Student: The target is the signal recognition particle 19 kDa protein from an unclassified Candidatus Bathyarchaeota.
Target sequence: MIVLWPVYFDSAVTWGEGRRIPKSMAIRTPNTEDIVKAAVSVGLKAELQPSVAHPRHPWIKTGYVLVETKEPKAKVIKLIASKFPRGV
Starting design, HC then LC, each chain numbered sequentially: VH: EVKLVESGGGLVQPGGSRKLSCAASGFTFDDNATAWVRQAPGKGPEWVAFIIVIIDTTYYADTVTGRFTISRENAKNTLYLEMSSLRSEDTAMYYCARENVGIQFATILAYWGQGTSVTVSS VL: DVVMTQTPLSLPVSLGDQASISCRSSQSLNGKYIPLQLHWYLQKPGQSPKLLIYKISERSSGVPDRFSGSGSGTDFTLKISRVEAEDLGVYFCSQYFLGRFTFGGGTKLEIK

Backbone model:
Amino acid sequence: MIVLWPVYFDSAVTWGEGRRIPKSMAIRTPNTEDIVKAAVSVGLKAELQPSVAHPRHPWIKTGYVLVETKEPKAKVIKLIASKFPRGV
Amino acid sequence: EVKLVESGGGLVQPGGSRKLSCAASGFTFDDNATAWVRQAPGKGPEWVAFIIVIIDTTYYADTVTGRFTISRENAKNTLYLEMSSLRSEDTAMYYCARENVGIQFATILAYWGQGTSVTVSS
Amino acid sequence: DVVMTQTPLSLPVSLGDQASISCRSSQSLNGKYIPLQLHWYLQKPGQSPKLLIYKISERSSGVPDRFSGSGSGTDFTLKISRVEAEDLGVYFCSQYFLGRFTFGGGTKLEIK
Repeated sequence: MIVLWPVYFDSAVTWGEGRRIPKSMAIRTPNTEDIVKAAVSVGLKAELQPSVAHPRHPWIKTGYVLVETKEPKAKVIKLIASKFPRGV
Repeated sequence: EVKLVESGGGLVQPGGSRKLSCAASGFTFDDNATAWVRQAPGKGPEWVAFIIVIIDTTYYADTVTGRFTISRENAKNTLYLEMSSLRSEDTAMYYCARENVGIQFATILAYWGQGTSVTVSS
Repeated sequence: DVVMTQTPLSLPVSLGDQASISCRSSQSLNGKYIPLQLHWYLQKPGQSPKLLIYKISERSSGVPDRFSGSGSGTDFTLKISRVEAEDLGVYFCSQYFLGRFTFGGGTKLEIK
């Protein structure tokens, strides 16, 4: 199981602030529902955990997504990001 | 342009083995999900095997599990289907098909080769 | 696996007719966080399948607007408003879920 936060995919966030994909693959205002949908669309089992905050942003309760995989998180993030709207 | 060319088909006896190849151009297998799909004469397509290369994950239809292996050779930009313990019901045209990664929230086999024929007969 | 059932098996038409092809899935393709992945292919004689409609209603590049798709749940329809000679062939629906694809058995669109 790996944990995916919406901030990983956020075009308004820098790498230092928590983005984990190139800005060209990122989207505005990512949410857990779209992350689950993208994960399922590539063939991964995923579960949404609502109303929790990332430790670095305790003032924002975005939730997160649990994804069932044994693969490296960075590869899974790249795969899931490919199923959001095409980049800029 | 994306192009897929299958090869390695032919006549094989029951219980035999065969290795199919799919040569790709216009893309690399490194980032793309690709499948083998077969079609018996007069029937609908039947998915056989699928690989999501980014996460190195493979899936197989129940009808071929334990007998067929999908693999890739990135240096040659080539996908393989190794088939063993072949049966008469494996007789089909075998297609290599690649997803269109630009389509949001979906996995779609959008690009297909012309196929290679496998006939399993005594 | 999700079974896809197509009707009719054969659809004879005259050129210029409207055609309607049905696809039914053995379980709902809808879900709160489950993207709808119902697609249509056209296979002409001696050719591999070509993607026609994806995600129920979206036309693939170069597909004329006389093709339209609709449906939800378990019932899906492909319509051709005015059949042309180039539209003849076998139509297949397909779905994808959790690494697995299944296809309909096909509907042959042919001249009366």
Both the structures and the direction of every change in binding are computed predictions, and no measurement has confirmed them.

Student: The starting design is the first current lead. Trial 1 makes HC Ile103→Trp + LC Tyr33→Leu. What happens?

Tutor: The pair ranks worse in silico, so the lead stays as it is. In CDR-L1, LC Tyr33 lies against target Glu33, Val36 and Leu48; Leu33 keeps the first two and loses Leu48. HC residue 103, in CDR-H3, makes only slight contact with target Lys83 before and after. The smaller, non-aromatic Leu probably covers less of the surface, though the pair doesn't isolate its effect.

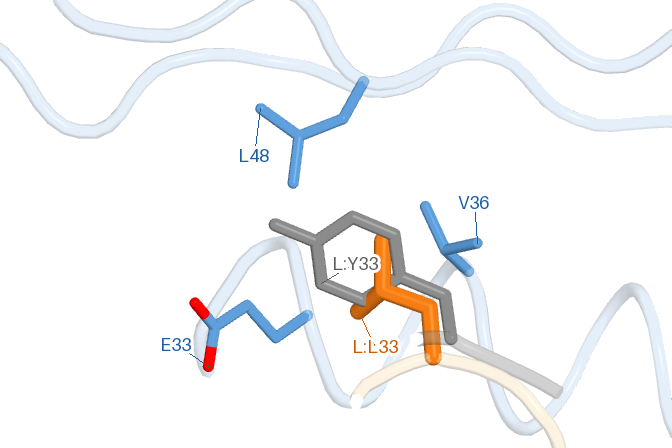
LC Tyr33→Leu, with the old side chain in gray, the new one in orange and target Glu33, Val36 and Leu48 in blue. These views use one predicted model apiece and draw its polar contacts as dashes; the discussion ignores those that don't recur across predictions.

Student: Trial 2 tries HC Ile55→Met + HC Gly102→Ser on the same lead. How does it do?

Tutor: It is expected to hurt binding badly, and neither substitution is kept. In the lead, HC Ile55 in CDR-H2 sits against target Glu71, Lys75, Val76 and Leu79, while HC Gly102 in CDR-H3 has no lasting contact. With both changes, the model finds no arrangement it can trust, so there are no new contacts to reason from and no way to say which substitution matters more.

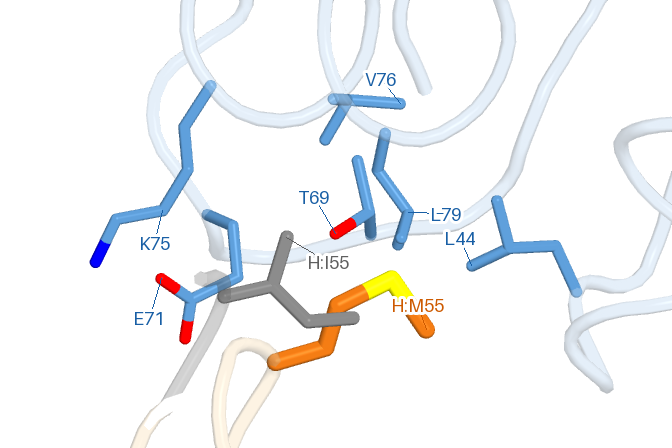
HC Ile55→Met, with target Glu71, Lys75, Val76 and Leu79 among the residues drawn.

Student: Trial 3 pairs HC Phe105→Tyr in CDR-H3 with LC Tyr96→Phe in CDR-L3. One position gains a hydroxyl and the other loses one. What is the result?

Tutor: The modelled interface improves, and both substitutions carry forward into a new current lead. HC Tyr105 still lies against target Lys37, Ala38 and Phe84, trades Asp34 for Pro85, and keeps its backbone-to-backbone hydrogen bond with Lys83. LC Phe96 stays against Val42 and Gly43 but gives up the side-chain hydrogen bond to the backbone of Val42. Perhaps a polar-tipped ring suits the first site and a plain ring the second, but the two effects can't be separated.

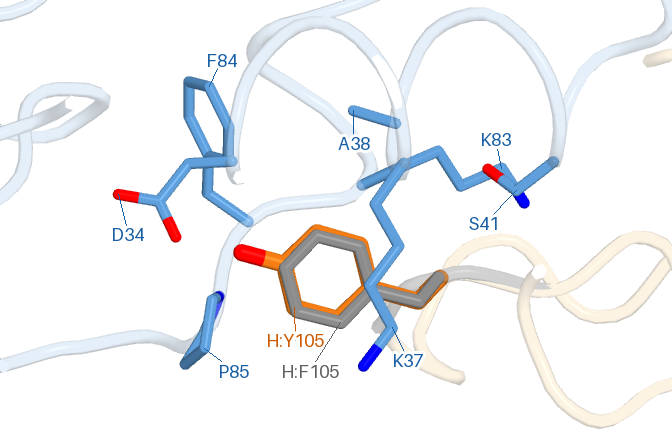
HC Phe105→Tyr, with target Lys37, Ala38, Phe84 and Pro85 among the residues drawn.

Student: Trial 4 is a single substitution, HC Gln104→His, next door in CDR-H3. Does it change anything?

Tutor: Hardly: it ranks level with the current lead in silico and isn't adopted. Gln104 rests on target Pro85, and His104 reaches Phe84 as well. Elsewhere, the HC Thr57 side chain gains a hydrogen bond to Glu71, while HC Tyr59 loses one to the backbone of Gly43. These gains and losses may roughly cancel.

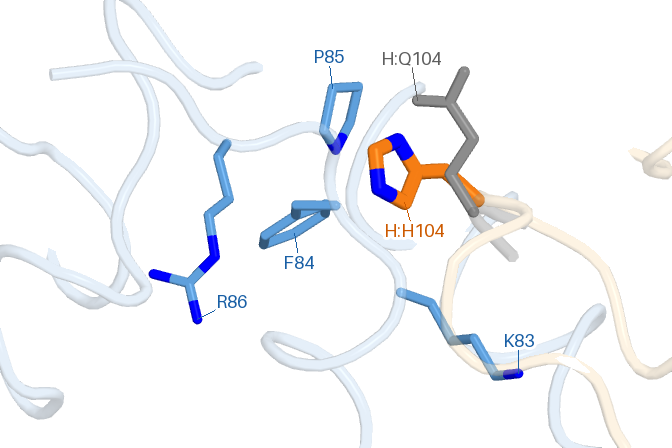
HC Gln104→His, with target Phe84 and Pro85 among the residues drawn.

Student: Trial 5 enlarges the ring at the position changed earlier, HC Tyr105→Trp. What follows?

Tutor: The larger ring underperforms the current lead in silico, so Tyr105 stays. Trp105 keeps every contact Tyr105 makes, including the backbone pairing with Lys83, and adds Asp34. HC Thr107 also gains a backbone hydrogen bond with Ser41, while LC Phe97 loses its contact with Val40. Most of the listed contacts look as good or better, so they don't explain the drop; Trp's extra bulk may be a poor fit.

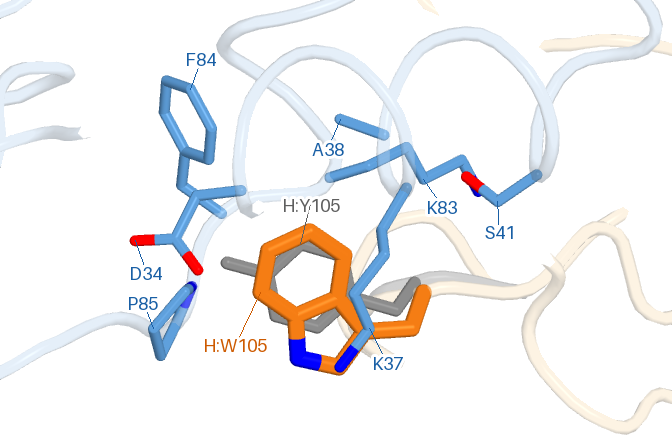
HC Tyr105→Trp, with target Asp34, Lys37, Ala38, Phe84 and Pro85 among the residues drawn.

Student: Trial 6 makes HC Ala106→Tyr + HC Thr107→Trp, two large aromatics side by side in CDR-H3. How do they fare?

Tutor: Far worse, by prediction, and both are dropped. In the lead, the backbone of HC Ala106 hydrogen-bonds to Lys83, and the side chain of HC Thr107 hydrogen-bonds to the backbone of Ser41. The model can't place the new version reliably. Two bulky side chains may be too much for a site held by small ones, but the trial doesn't show which does the harm.

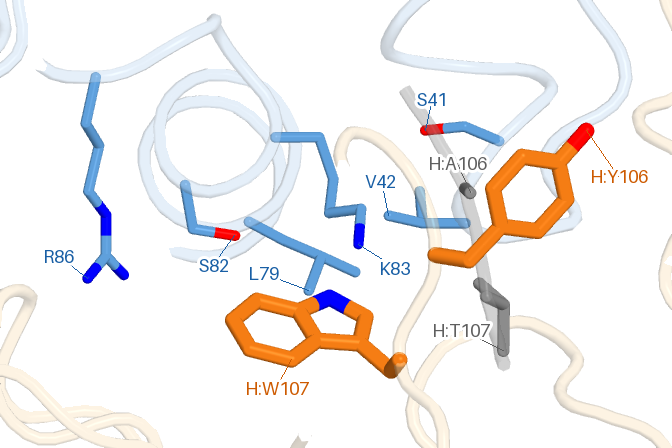
HC Ala106→Tyr and HC Thr107→Trp, with target Ser41, Val42 and Lys83 among the residues drawn.

Student: Trial 7 returns to CDR-H3 position 104 with HC Gln104→Pro. Better or worse?

Tutor: It outperforms the current lead in silico, and Pro104 carries forward. It rests on target Pro85 just as Gln104 does. The model even loses two contacts elsewhere, HC Tyr59 with the backbone of Gly43 and LC Phe97 with Val40, so the contact list doesn't account for the gain. One possibility is that a compact, nonpolar side chain suits Pro85 better than a polar one.

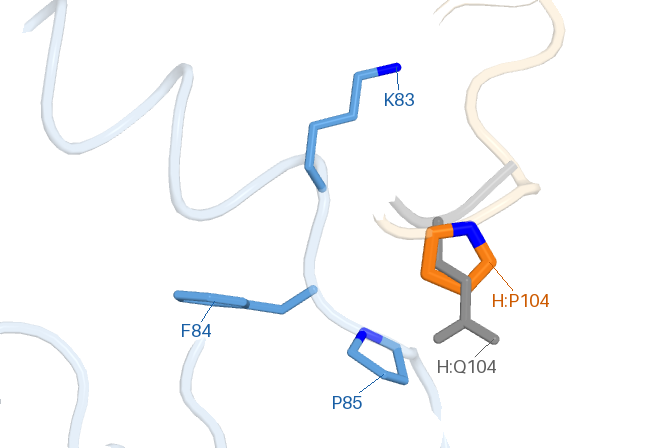
HC Gln104→Pro, with target Lys83, Phe84 and Pro85 drawn.

Student: Trial 8 combines HC Ile55→Phe with HC Thr107→Leu. What does the prediction say?

Tutor: No real change, so the current lead stands. Phe55 covers the same four target residues as Ile55: Glu71, Lys75, Val76 and Leu79. Leu107 gives up the side-chain hydrogen bond to Ser41's backbone and touches Val42 instead. HC Asp31 gains a salt bridge with Lys78, and the backbone of HC Ile54 gains a hydrogen bond to Lys75. The lost polar contact may offset those gains.

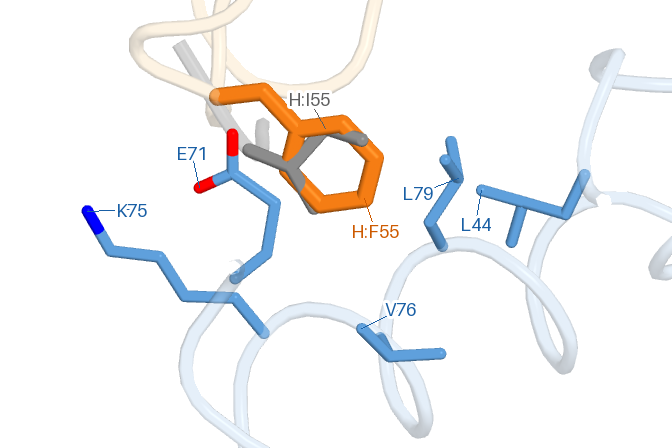
HC Ile55→Phe, with target Glu71, Lys75, Val76 and Leu79 among the residues drawn.

Student: Trial 9 makes HC Asp31→Thr + HC Ile55→Phe, so Phe55 now comes with a CDR-H1 change. Where does that land?

Tutor: It is expected to help, and both substitutions join the current lead. Asp31 has no lasting contact in the previous lead, whereas Thr31 lies against target Lys78 and Leu79. Phe55 again covers its four residues. The backbones of HC Ile54 and HC Asp56 gain hydrogen bonds to Lys75 and Glu71, although Asp56 also brings a negative charge close to Glu71, and Ile54 leaves Leu79. The added contact at 31 may contribute, but the credit belongs to the pair.

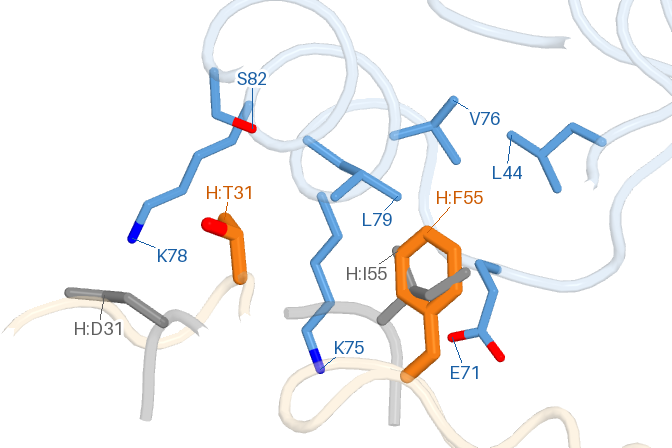
HC Asp31→Thr and HC Ile55→Phe, with target Glu71, Lys75, Val76, Lys78 and Leu79 among the residues drawn.

Student: Trial 10 swaps an acid for an aromatic in CDR-H3, HC Glu99→Tyr. What is the effect?

Tutor: The modelled interface deteriorates sharply, and Glu99 stays. Glu99 forms a salt bridge with target Lys83, on the helix, and Tyr99 finds no lasting contact. HC Ile52 also loses Leu79, and Asp56 moves away from Glu71, losing both its hydrogen bond and the like-charge clash. Since this is a lone substitution, the likeliest reason is simple: Tyr has no negative charge to pair with Lys83.

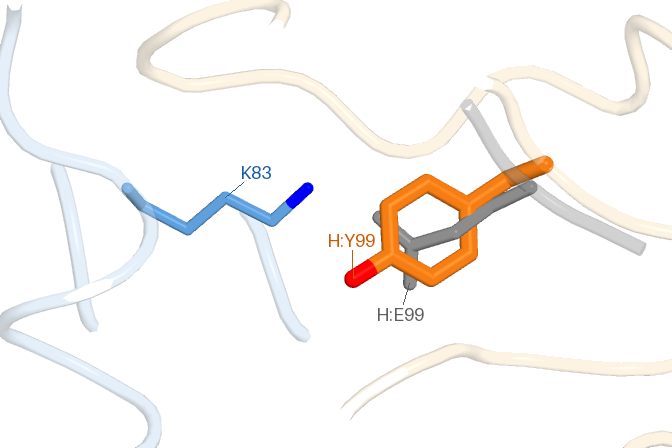
HC Glu99→Tyr, with target Lys83 drawn.

Student: Trial 11 tests HC Phe55→Trp + HC Thr107→Asp. How does that rank?

Tutor: Far worse in silico, so neither is adopted. Phe55's contacts and Thr107's hydrogen bond to the backbone of Ser41 are both at stake, but the model offers no dependable placement for the new version. The cause stays open: the larger ring, the new negative charge, or both.

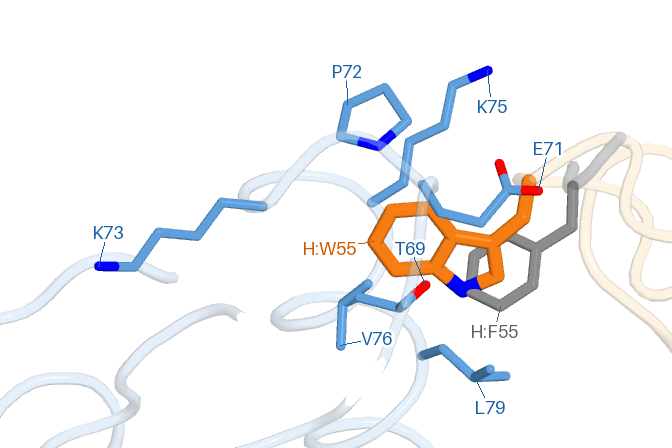
HC Phe55→Trp, laid onto the earlier design's pose, with target Glu71, Lys75, Val76 and Leu79 among the residues drawn.

Student: Trial 12 makes HC Thr31→Val in CDR-H1 + HC Thr57→Asp in CDR-H2. What changes?

Tutor: Predicted binding drops heavily, and the current lead keeps both threonines. Val31 loses Lys78 and Leu79. Thr57 hydrogen-bonds to target Glu71 through both backbone and side chain; Asp57 loses both bonds and only grazes Lys75 and Lys78. Putting a negative charge near Glu71 is a plausible problem, though the pair leaves each share unknown.

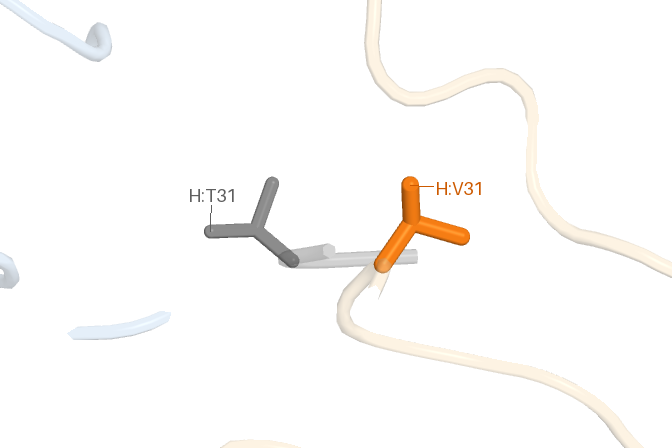
HC Thr31→Val, with the old binder laid onto the new pose and no target residue close enough to be drawn.

Student: Trial 13 makes HC Phe55→His + LC Tyr33→Asn. Do smaller, more polar side chains work here?

Tutor: Together they rank worse than the current lead in silico and are set aside. His55 keeps only a light touch on Glu71, losing Lys75, Val76 and Leu79. Asn33 holds Glu33 and Val36 but loses Leu48, just as Leu33 does in trial 1. HC Thr31 also loses its contacts, while HC Tyr59 regains its hydrogen bond to Gly43's backbone. Less nonpolar coverage is a reasonable explanation.

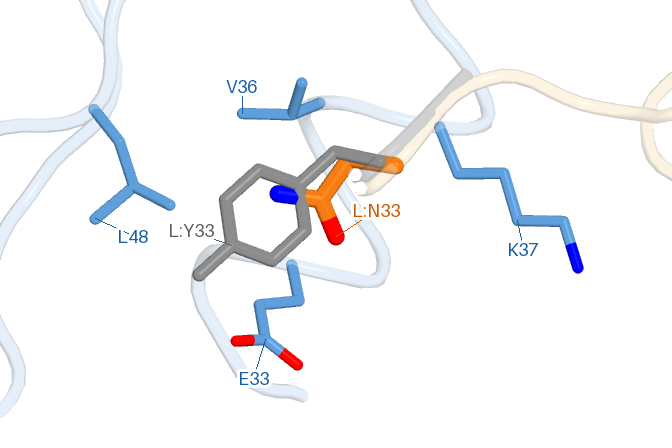
LC Tyr33→Asn, with target Glu33, Val36 and Leu48 among the residues drawn.

Student: Trial 14 makes HC Tyr59→Trp + HC Tyr105→Glu. What does the model show?

Tutor: A much poorer predicted interface, so both tyrosines stay. The whole pose shifts. Trp59 gains Lys75 and Leu79, but Glu105 merely brushes Lys37 and Ser41, losing Ala38, Phe84, Pro85 and the backbone pairing with Lys83. Thr31 loses its contacts too. A charged, non-aromatic side chain probably can't replace Tyr105's ring, though the shift and the second substitution blur the picture.

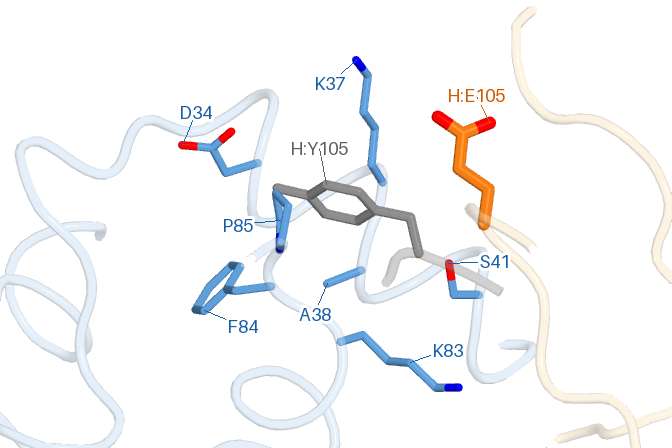
HC Tyr105→Glu, with target Lys37, Ala38, Lys83, Phe84 and Pro85 among the residues drawn.

Student: Trial 15 trims one carbon from CDR-H3 with HC Ile103→Val. Does it matter?

Tutor: Not noticeably: the prediction is about level, and Ile103 remains. Both side chains make only slight contact with Lys83, so a small change in size has little to act on.

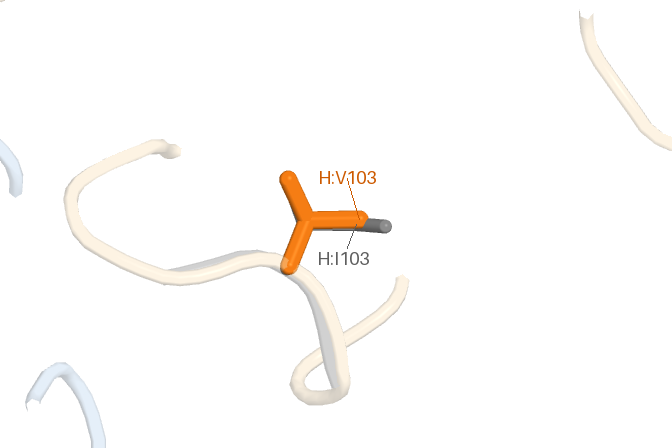
HC Ile103→Val, with no target residue close enough to be drawn.

Student: That is the last trial. Which design leads overall?

Tutor: The one from trial 9. It carries HC Asp31→Thr, HC Ile55→Phe, HC Gln104→Pro, HC Phe105→Tyr and LC Tyr96→Phe, and it is predicted to bind far better than the starting design.
Final design, HC then LC: VH: EVKLVESGGGLVQPGGSRKLSCAASGFTFDTNATAWVRQAPGKGPEWVAFIIVIFDTTYYADTVTGRFTISRENAKNTLYLEMSSLRSEDTAMYYCARENVGIPYATILAYWGQGTSVTVSS VL: DVVMTQTPLSLPVSLGDQASISCRSSQSLNGKYIPLQLHWYLQKPGQSPKLLIYKISERSSGVPDRFSGSGSGTDFTLKISRVEAEDLGVYFCSQFFLGRFTFGGGTKLEIK

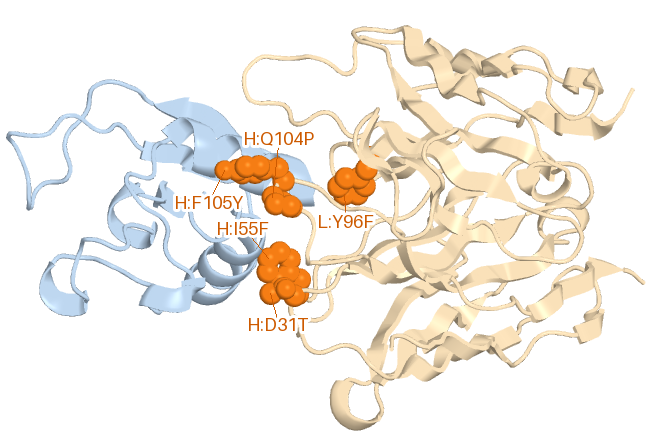
The whole final complex, with the target in pale blue, the binder in pale orange and the side chains that differ from the start as orange spheres.

Student: So what does this target want from a binder?

Tutor: The predictions favor an acid at HC 99 to pair with target Lys83; losing it is the clearest single failure. At HC 105 they favor Tyr against Lys37, Ala38, Phe84 and Pro85: Trp alone ranks worse, and Phe and Glu trail in pairs. At HC 104, compact Pro beats Gln against Pro85, with His no better than Gln.

HC 55 calls for a nonpolar side chain over Glu71, Lys75, Val76 and Leu79. Phe sits in the best design, while Met, Trp and His all appear in losing pairs. Thr31 and Thr57 look worth keeping beside it, and extra negative charge near Glu71 is best avoided. At HC 107, Thr bonds to Ser41's backbone; Leu is tolerated in one pair, while Trp and Asp appear only in failing ones.

On the LC, Tyr33 seems to matter for reaching Leu48, since Leu and Asn both lose it, and Phe96 suits Val42 and Gly43; both lessons rest on paired substitutions. HC 103 appears forgiving of a small change such as Val.